Nanobody variants against RuvA

The target is the Holliday junction branch migration complex subunit RuvA from Bacteroidota, possibly a single domain of it.

Target sequence: MFAYIDGKLVFKCAAYVIIEAGGVGYHINISIHTYAKLPETENCKLYVWQHIKEDAHTLYGFADEGERRVFLHLISVSGIGPGTGRMILSSITPDEIQVAIVKGDVPLIQKIKGIGPKTAQRMILELQDKLKKEGIETLSSLPQYNTIKNEALSALVMLGFAKNVAEKALDNVYKRETGDLSVEQLIKFALKSL

Starting nanobody, numbered sequentially along the chain: QVQLQESGGGLVQPGGSLRLSCAASGSISDLNYMGWYRQPPGKQREWVATILSTGSTLYADSVKGRFAISRDNAKNTVYLQMNDLKPEDTAVYYCNALDGDDESWGQGTQVTVSS

Co-folded model of the target and the binder:
């Protein structure tokens, strides 16, 4: 498995590069984000991921290990293949997609061509906790959590519901239910009405 | 395929400004990105700037801080504001767009920076 290819940049365009190393020209598919970071010099090192199919070997290239890590996260989601992962990174930056996933921003993710509501929600469900552990900015930078309601509201917003919609759903739960509710119970009851 | 038409090129003195426009034949809100390239005399075409579908912008180092790409989705138009122009910015400027696997190019507009 190739980790990187380091050689002479003999051809580049927004969709792919050719790096010559040891007399071999490697065709490497890239995103516009990687293209923007290509060095001005002849020498180029790209981190790679190799997709091996029955009838093809395809190389995907990245400007740094962080971009490759984001790509690998994206394609780990059910329904997202390597072509879709490259398309995502040509529609939104690696930093922006990570923040959008951590914040549960379904509307922003859906602006990406070919990404529907189900896929956007699956991206959030499968990746959100992983990205939070990697130190990506979270909703915890929002104002204080000083009530159980505010914690439940933050969770519903992270799941992709609009703040005003989530707030109304929580208010309705408080109107219907008596007694002390946990954050988990508030979320459960609010989701039934959403 | 989206059809693209550039305008706004011309002759300008060093330190001057120009704004290029790129009108698209259809909606630009659904494109993966739109951008600008340029071809200096006797040189290969080089990338200048790109605006992504989410509104994020990317710039070549040579123009960062001097050029600004923007768009108006209602008018299906992308702009390149070029400030503090230098003789090295002399080129034919091309607009491009990506829609899935389909890449579209305009015919180009000449920008000349000369005293």

All structures and binding effects here come from computation rather than measurement.

1. The binder changes from L to M at position 58 in CDR2, where the leucine packs against the target's I32 and A36. As far as predicted binding goes, the replacement is strongly detrimental. The pose shifts, and M58 lies against the target's H33 and T93 instead. A flexible, unbranched side chain may hold this helical surface less firmly.

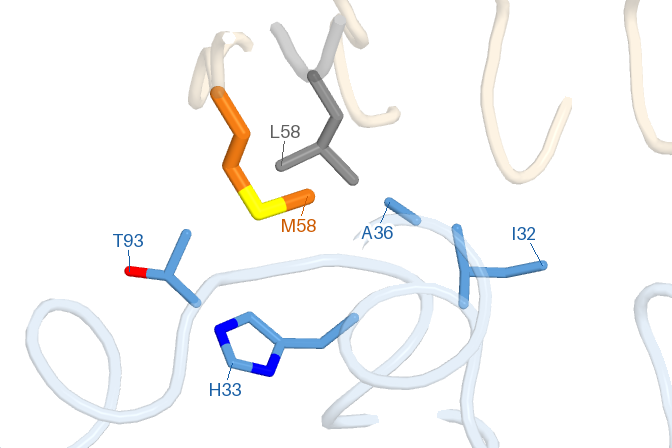
L to M at position 58 near target I32, H33, A36 and T93, with the old side chain gray, the new one orange and target residues blue. Here and below, any dashes link polar atoms that lie close in one sampled model; the text follows the consensus of the predictions, so the two can differ.

2. This variant has S to D at position 56 in CDR2, where the serine hydrogen-bonds to the target's E96. With this replacement, predicted affinity slips. The binder adopts a different pose, and D56 finds no steady partner. Aspartate cannot normally donate a hydrogen bond to glutamate, and their negative charges probably repel.

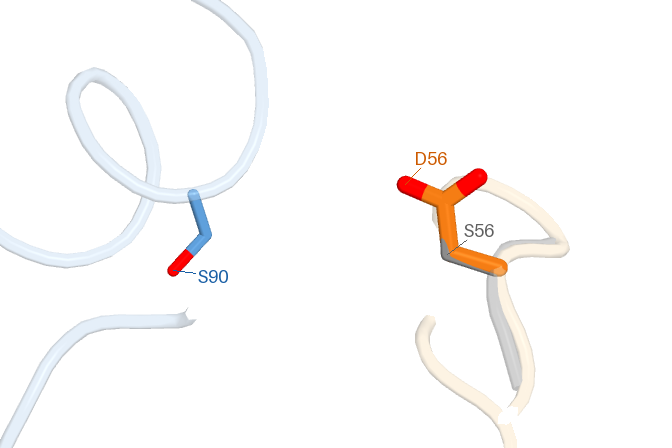
S to D at position 56 with target S90, the old binder overlaid on the new pose.

3. The binder takes N to F at position 32 in CDR1, removing an amide that hydrogen-bonds to the target's S91. This is expected to lower affinity. The binder sits differently, with F32 against the target's M87 and S90. The nonpolar contact apparently does not make up for the lost hydrogen bond.

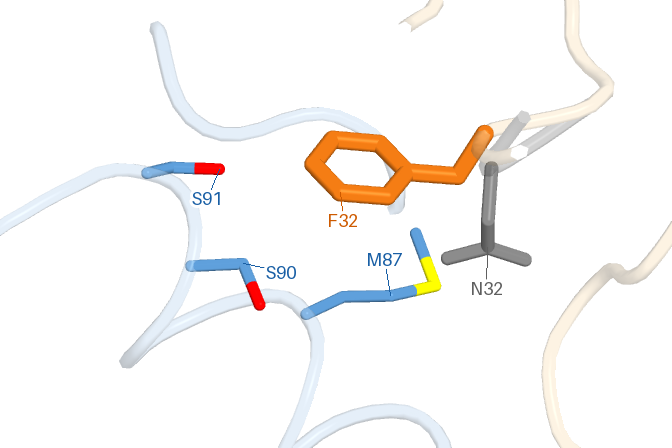
N to F at position 32 with target M87, S90 and S91, the old binder overlaid on the new pose.

4. The replacement is Y to K at position 33 in CDR1, where the tyrosine rests on the target's I32 and S90. The variant is predicted to associate far less readily than the best design so far. In a different pose, K33 lies along the target's I32 and Y35. Placing a charge against these hydrophobic side chains may be costly.

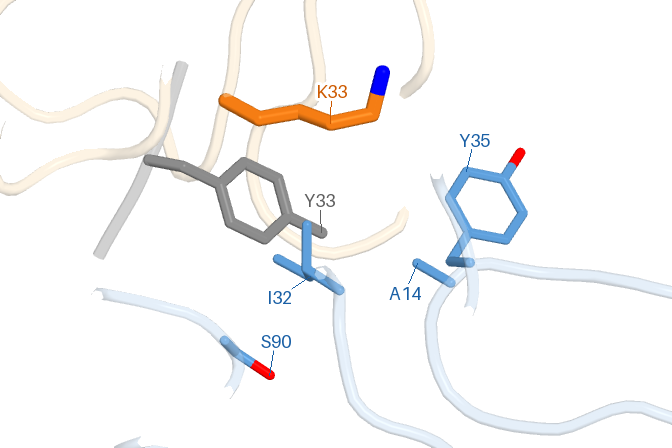
Y to K at position 33 near target A14, I32, Y35 and S90.

5. Two CDR2 replacements come together: T to I at position 50 and L to A at position 52. The threonine contacts the target's I32, and the leucine its S91 and I92. For this variant, computed affinity declines sharply. No reliable pose emerges. Alanine probably leaves a gap where leucine packed, but the two effects cannot be separated.

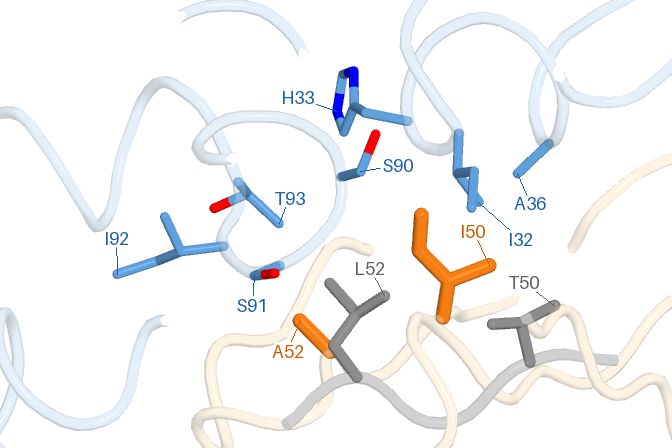
T to I at position 50 and L to A at position 52 near target I32, S91 and I92.

6. The binder changes from S to N at position 56, giving up the hydroxyl that bonds to the target's E96. For predicted binding, the replacement is highly detrimental. The model cannot place the binder with confidence. Asparagine can donate hydrogen bonds, so its greater size or different geometry may be the difficulty.

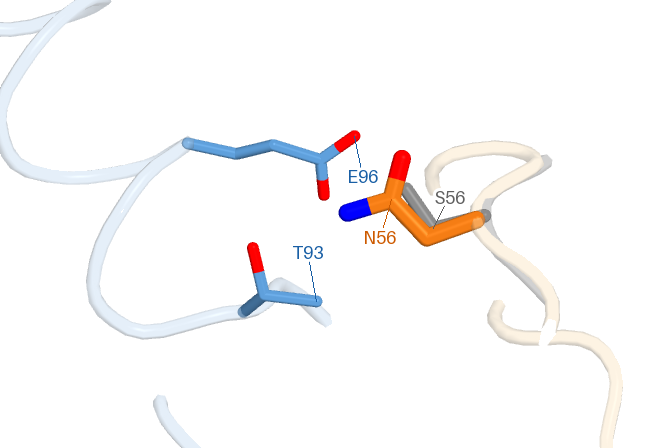
S to N at position 56 near target T93 and E96, overlaid on the earlier pose.

7. This variant has S to T at position 56, adding a methyl group to the binder's partner for target E96. Where this replacement is made, modelled affinity drops steeply. The pose is uncertain, so contacts cannot explain the loss. A hydroxyl alone appears insufficient, and the site may have room only for serine.

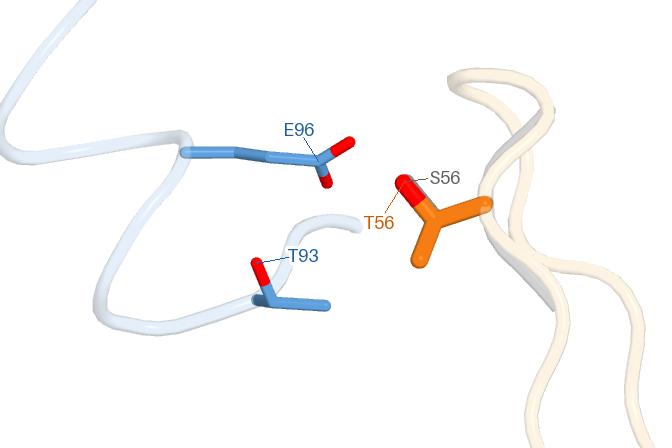
S to T at position 56 near target T93 and E96, overlaid on the earlier pose.

8. The binder takes T to M at position 50 and L to N at position 52, where the original residues touch the target's I32 and its S91 and I92, respectively. The pair is expected to lower affinity greatly. No dependable pose is found. A polar amide may suit the target's I92 poorly, though neither replacement is isolated here.

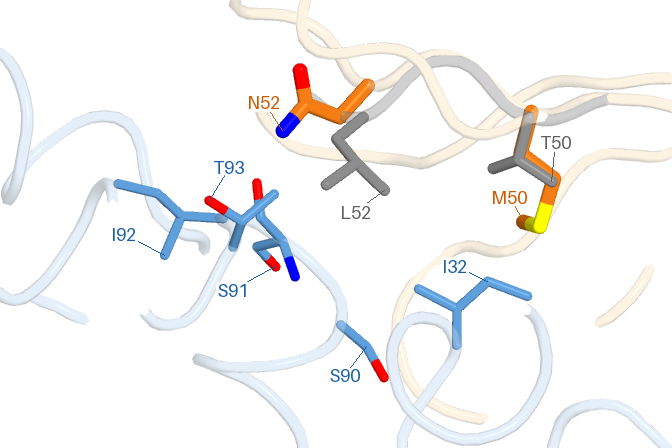
T to M at position 50 and L to N at position 52 near target I32, S91 and I92, overlaid on the earlier pose.

9. This variant combines Y to H at position 33 with S to N at position 56. The tyrosine packs against the target's I32 and S90, and the serine bonds to its E96. The variant is predicted to associate much less readily than the best design so far. Its placement is unresolved. Asparagine alone causes a large loss in variant 6, so little can be said about histidine.

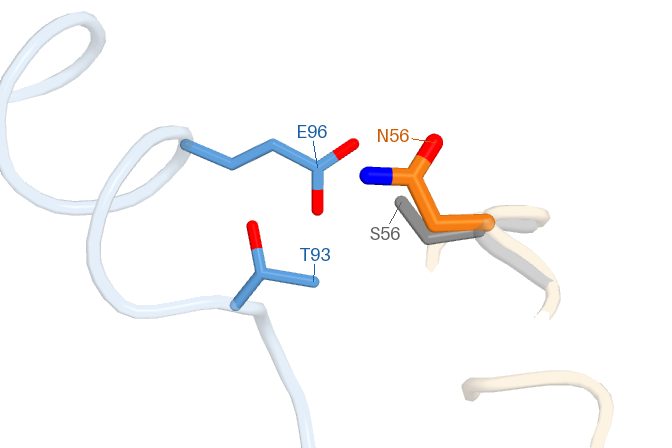
S to N at position 56 in the double variant, near target T93 and E96, overlaid on the earlier pose.

10. The replacement is L to S at position 52, where the leucine covers the target's S91 and I92. For this variant, predicted affinity declines heavily. There is no trustworthy pose. With position 52 changed alone, the result suggests that leucine's hydrophobic bulk matters, and that its loss could account for variants 5 and 8.

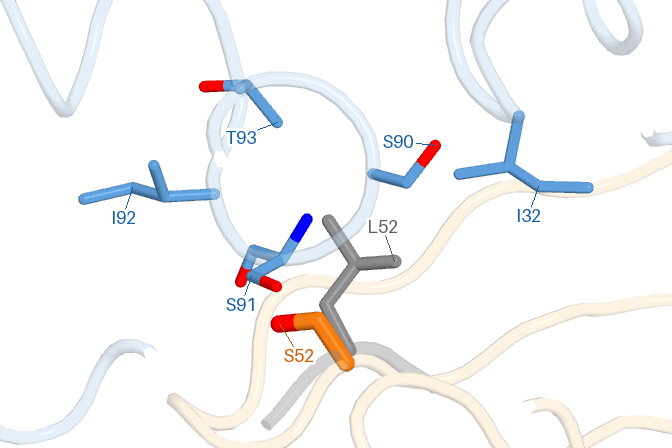
L to S at position 52 near target S90, S91, I92 and T93, overlaid on the earlier pose.

11. The binder changes from L to D at position 52, the same contact with the target's S91 and I92. As far as computed binding goes, this is severely detrimental. The binder has no settled placement. Aspartate branches like leucine, but probably pays to bury its charge and may be repelled by the target's nearby E96.

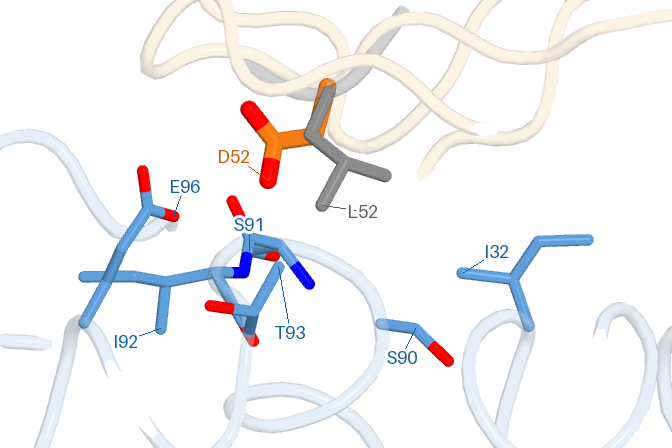
L to D at position 52 near target S91, I92 and E96, overlaid on the earlier pose.

12. This variant has Y to V at position 33 and S to Y at position 53 in CDR2. The old tyrosine lies on the target's I32 and S90, and the serine hydrogen-bonds to the backbone of its S91. With both replacements, predicted affinity climbs, and this becomes the best design so far. The pose shifts. V33 only grazes the target's S90 and S91, while Y53 packs against its S91, I92, L108, K111 and I112 and hydrogen-bonds to the L108 backbone. The binder's T54 trades its contacts with the target's S91 backbone and L108 for packing and a hydrogen bond with E96, and its T50 loosens from target I32. The new ring may be filling a largely hydrophobic patch, but neither replacement is tested alone.

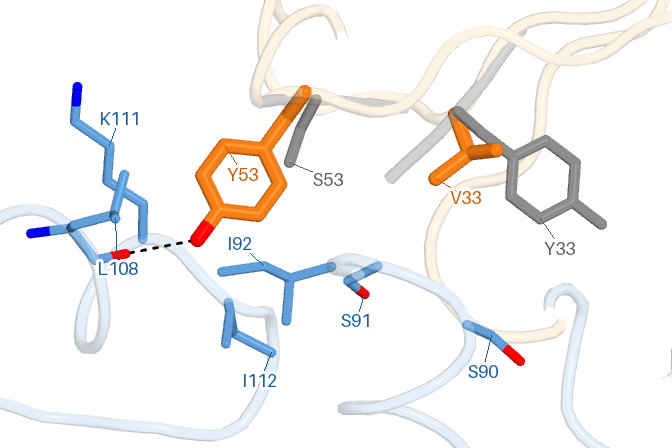
Y to V at position 33 and S to Y at position 53 with target S91, I92, L108, K111 and I112, the old binder overlaid on the new pose.

13. With V33 and Y53 carried forward, the binder takes G to L at position 100 in CDR3. The glycine just brushes the target's M87 and K113. The replacement is expected to lower affinity substantially. L100 packs against target M87 and the pose shifts. The added contact does not explain the loss; the loop may need glycine's small size or backbone freedom.

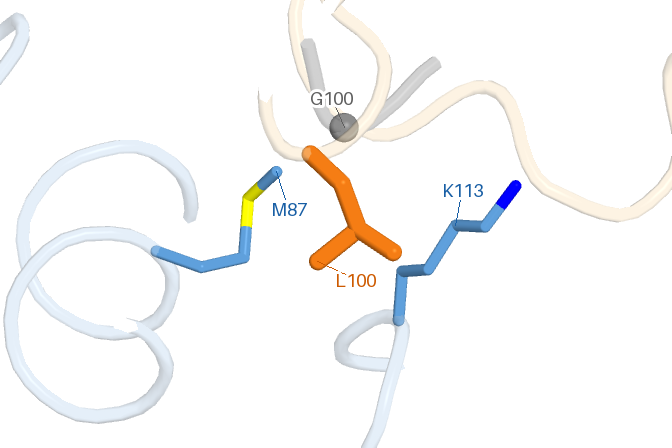
G to L at position 100 near target M87 and K113.

14. The replacement, again on variant 12, is L to Y at position 58, where the leucine now contacts the target's A36. The variant is predicted to associate more readily than the best design so far and takes its place. In a shifted pose, Y58 packs against the target's H33 and A36 and hydrogen-bonds to H33. A rigid ring with a polar tip likely suits this helix better than leucine or methionine, neither of which offers such a bond.

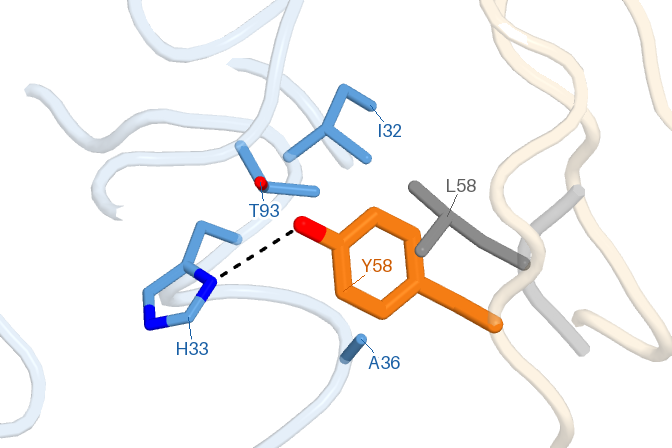
L to Y at position 58 near target I32, H33, A36 and T93.

15. With Y58 retained, the binder changes from L to F at position 52, which still rests on the target's S91 and I92. For this variant, predicted affinity declines. F52 keeps those contacts and adds the target's I32 and T93. The pose shifts, bringing the binder's V33 onto target S91 and its L98 onto target I32. These extra contacts do not explain the result, although the larger ring may push the interface out of its preferred fit.

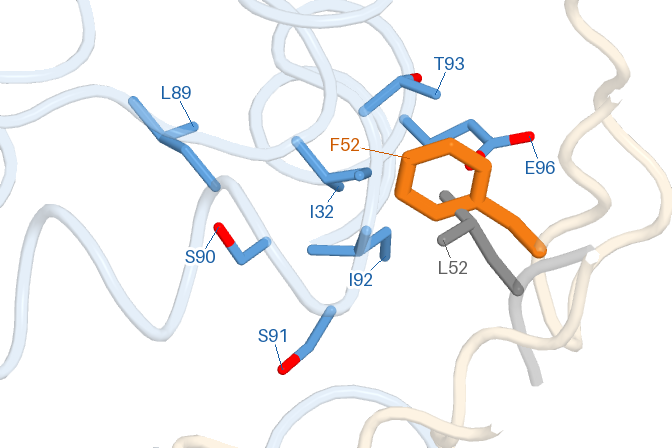
L to F at position 52 near target I32, S91, I92 and T93.

16. Starting again from variant 14, the replacement is T to Y at position 50, where the threonine hardly reaches the target's I32. For predicted binding, it is beneficial and is kept. Y50 packs against the target's I32 and Y35, and the binder's L98 also meets target I32. The ring probably fills space that threonine leaves open.

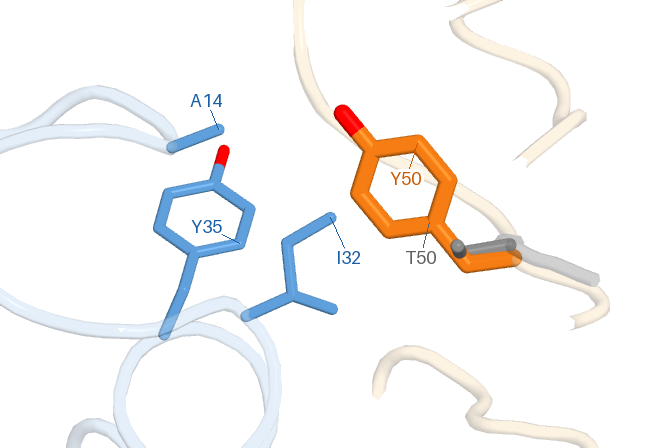
T to Y at position 50 near target A14, I32 and Y35.

Variant 16 is the best design overall, carrying V33, Y50, Y53 and Y58. Its modelled interface is confident, and its predicted binding is far better than that of the starting nanobody.

Final sequence: QVQLQESGGGLVQPGGSLRLSCAASGSISDLNVMGWYRQPPGKQREWVAYILYTGSTYYADSVKGRFAISRDNAKNTVYLQMNDLKPEDTAVYYCNALDGDDESWGQGTQVTVSS

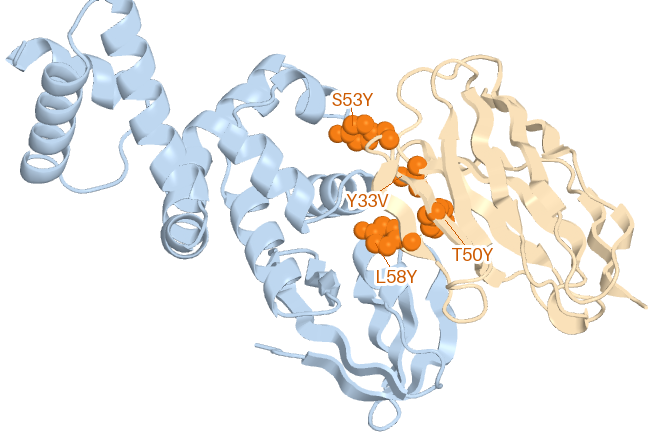
The whole final complex, with the target pale blue, the binder pale orange and side chains that differ from the start as orange spheres.

The predictions favor aromatic packing on two areas of RuvA. The helix bearing the target's I32, H33, Y35 and A36 is covered by the binder's W47, Y50 and Y58, helped by V33 and L98, with Y58 also hydrogen-bonding to H33. The patch formed by the target's S91, I92, L108, K111 and I112 takes a tyrosine at binder position 53, tested only alongside V33. Beside it, position 52 favors leucine's intermediate hydrophobic bulk over smaller, polar, charged or aromatic side chains.

Around these areas, the predictions favor keeping the binder's polar contacts. S56 and T54 hydrogen-bond to target E96, and N32 bonds to target S91 and the backbone of K111 and K113. The binder's D99 and D101 form salt bridges with the target's K113 and R86, respectively. Its D61 lies near the like-charged target E40, a possible repulsion that remains untested. The predictions argue against D, N or T at binder position 56, F at 32, K at 33, M at 58 and L in place of G100, and they show that added contacts alone do not guarantee a better design.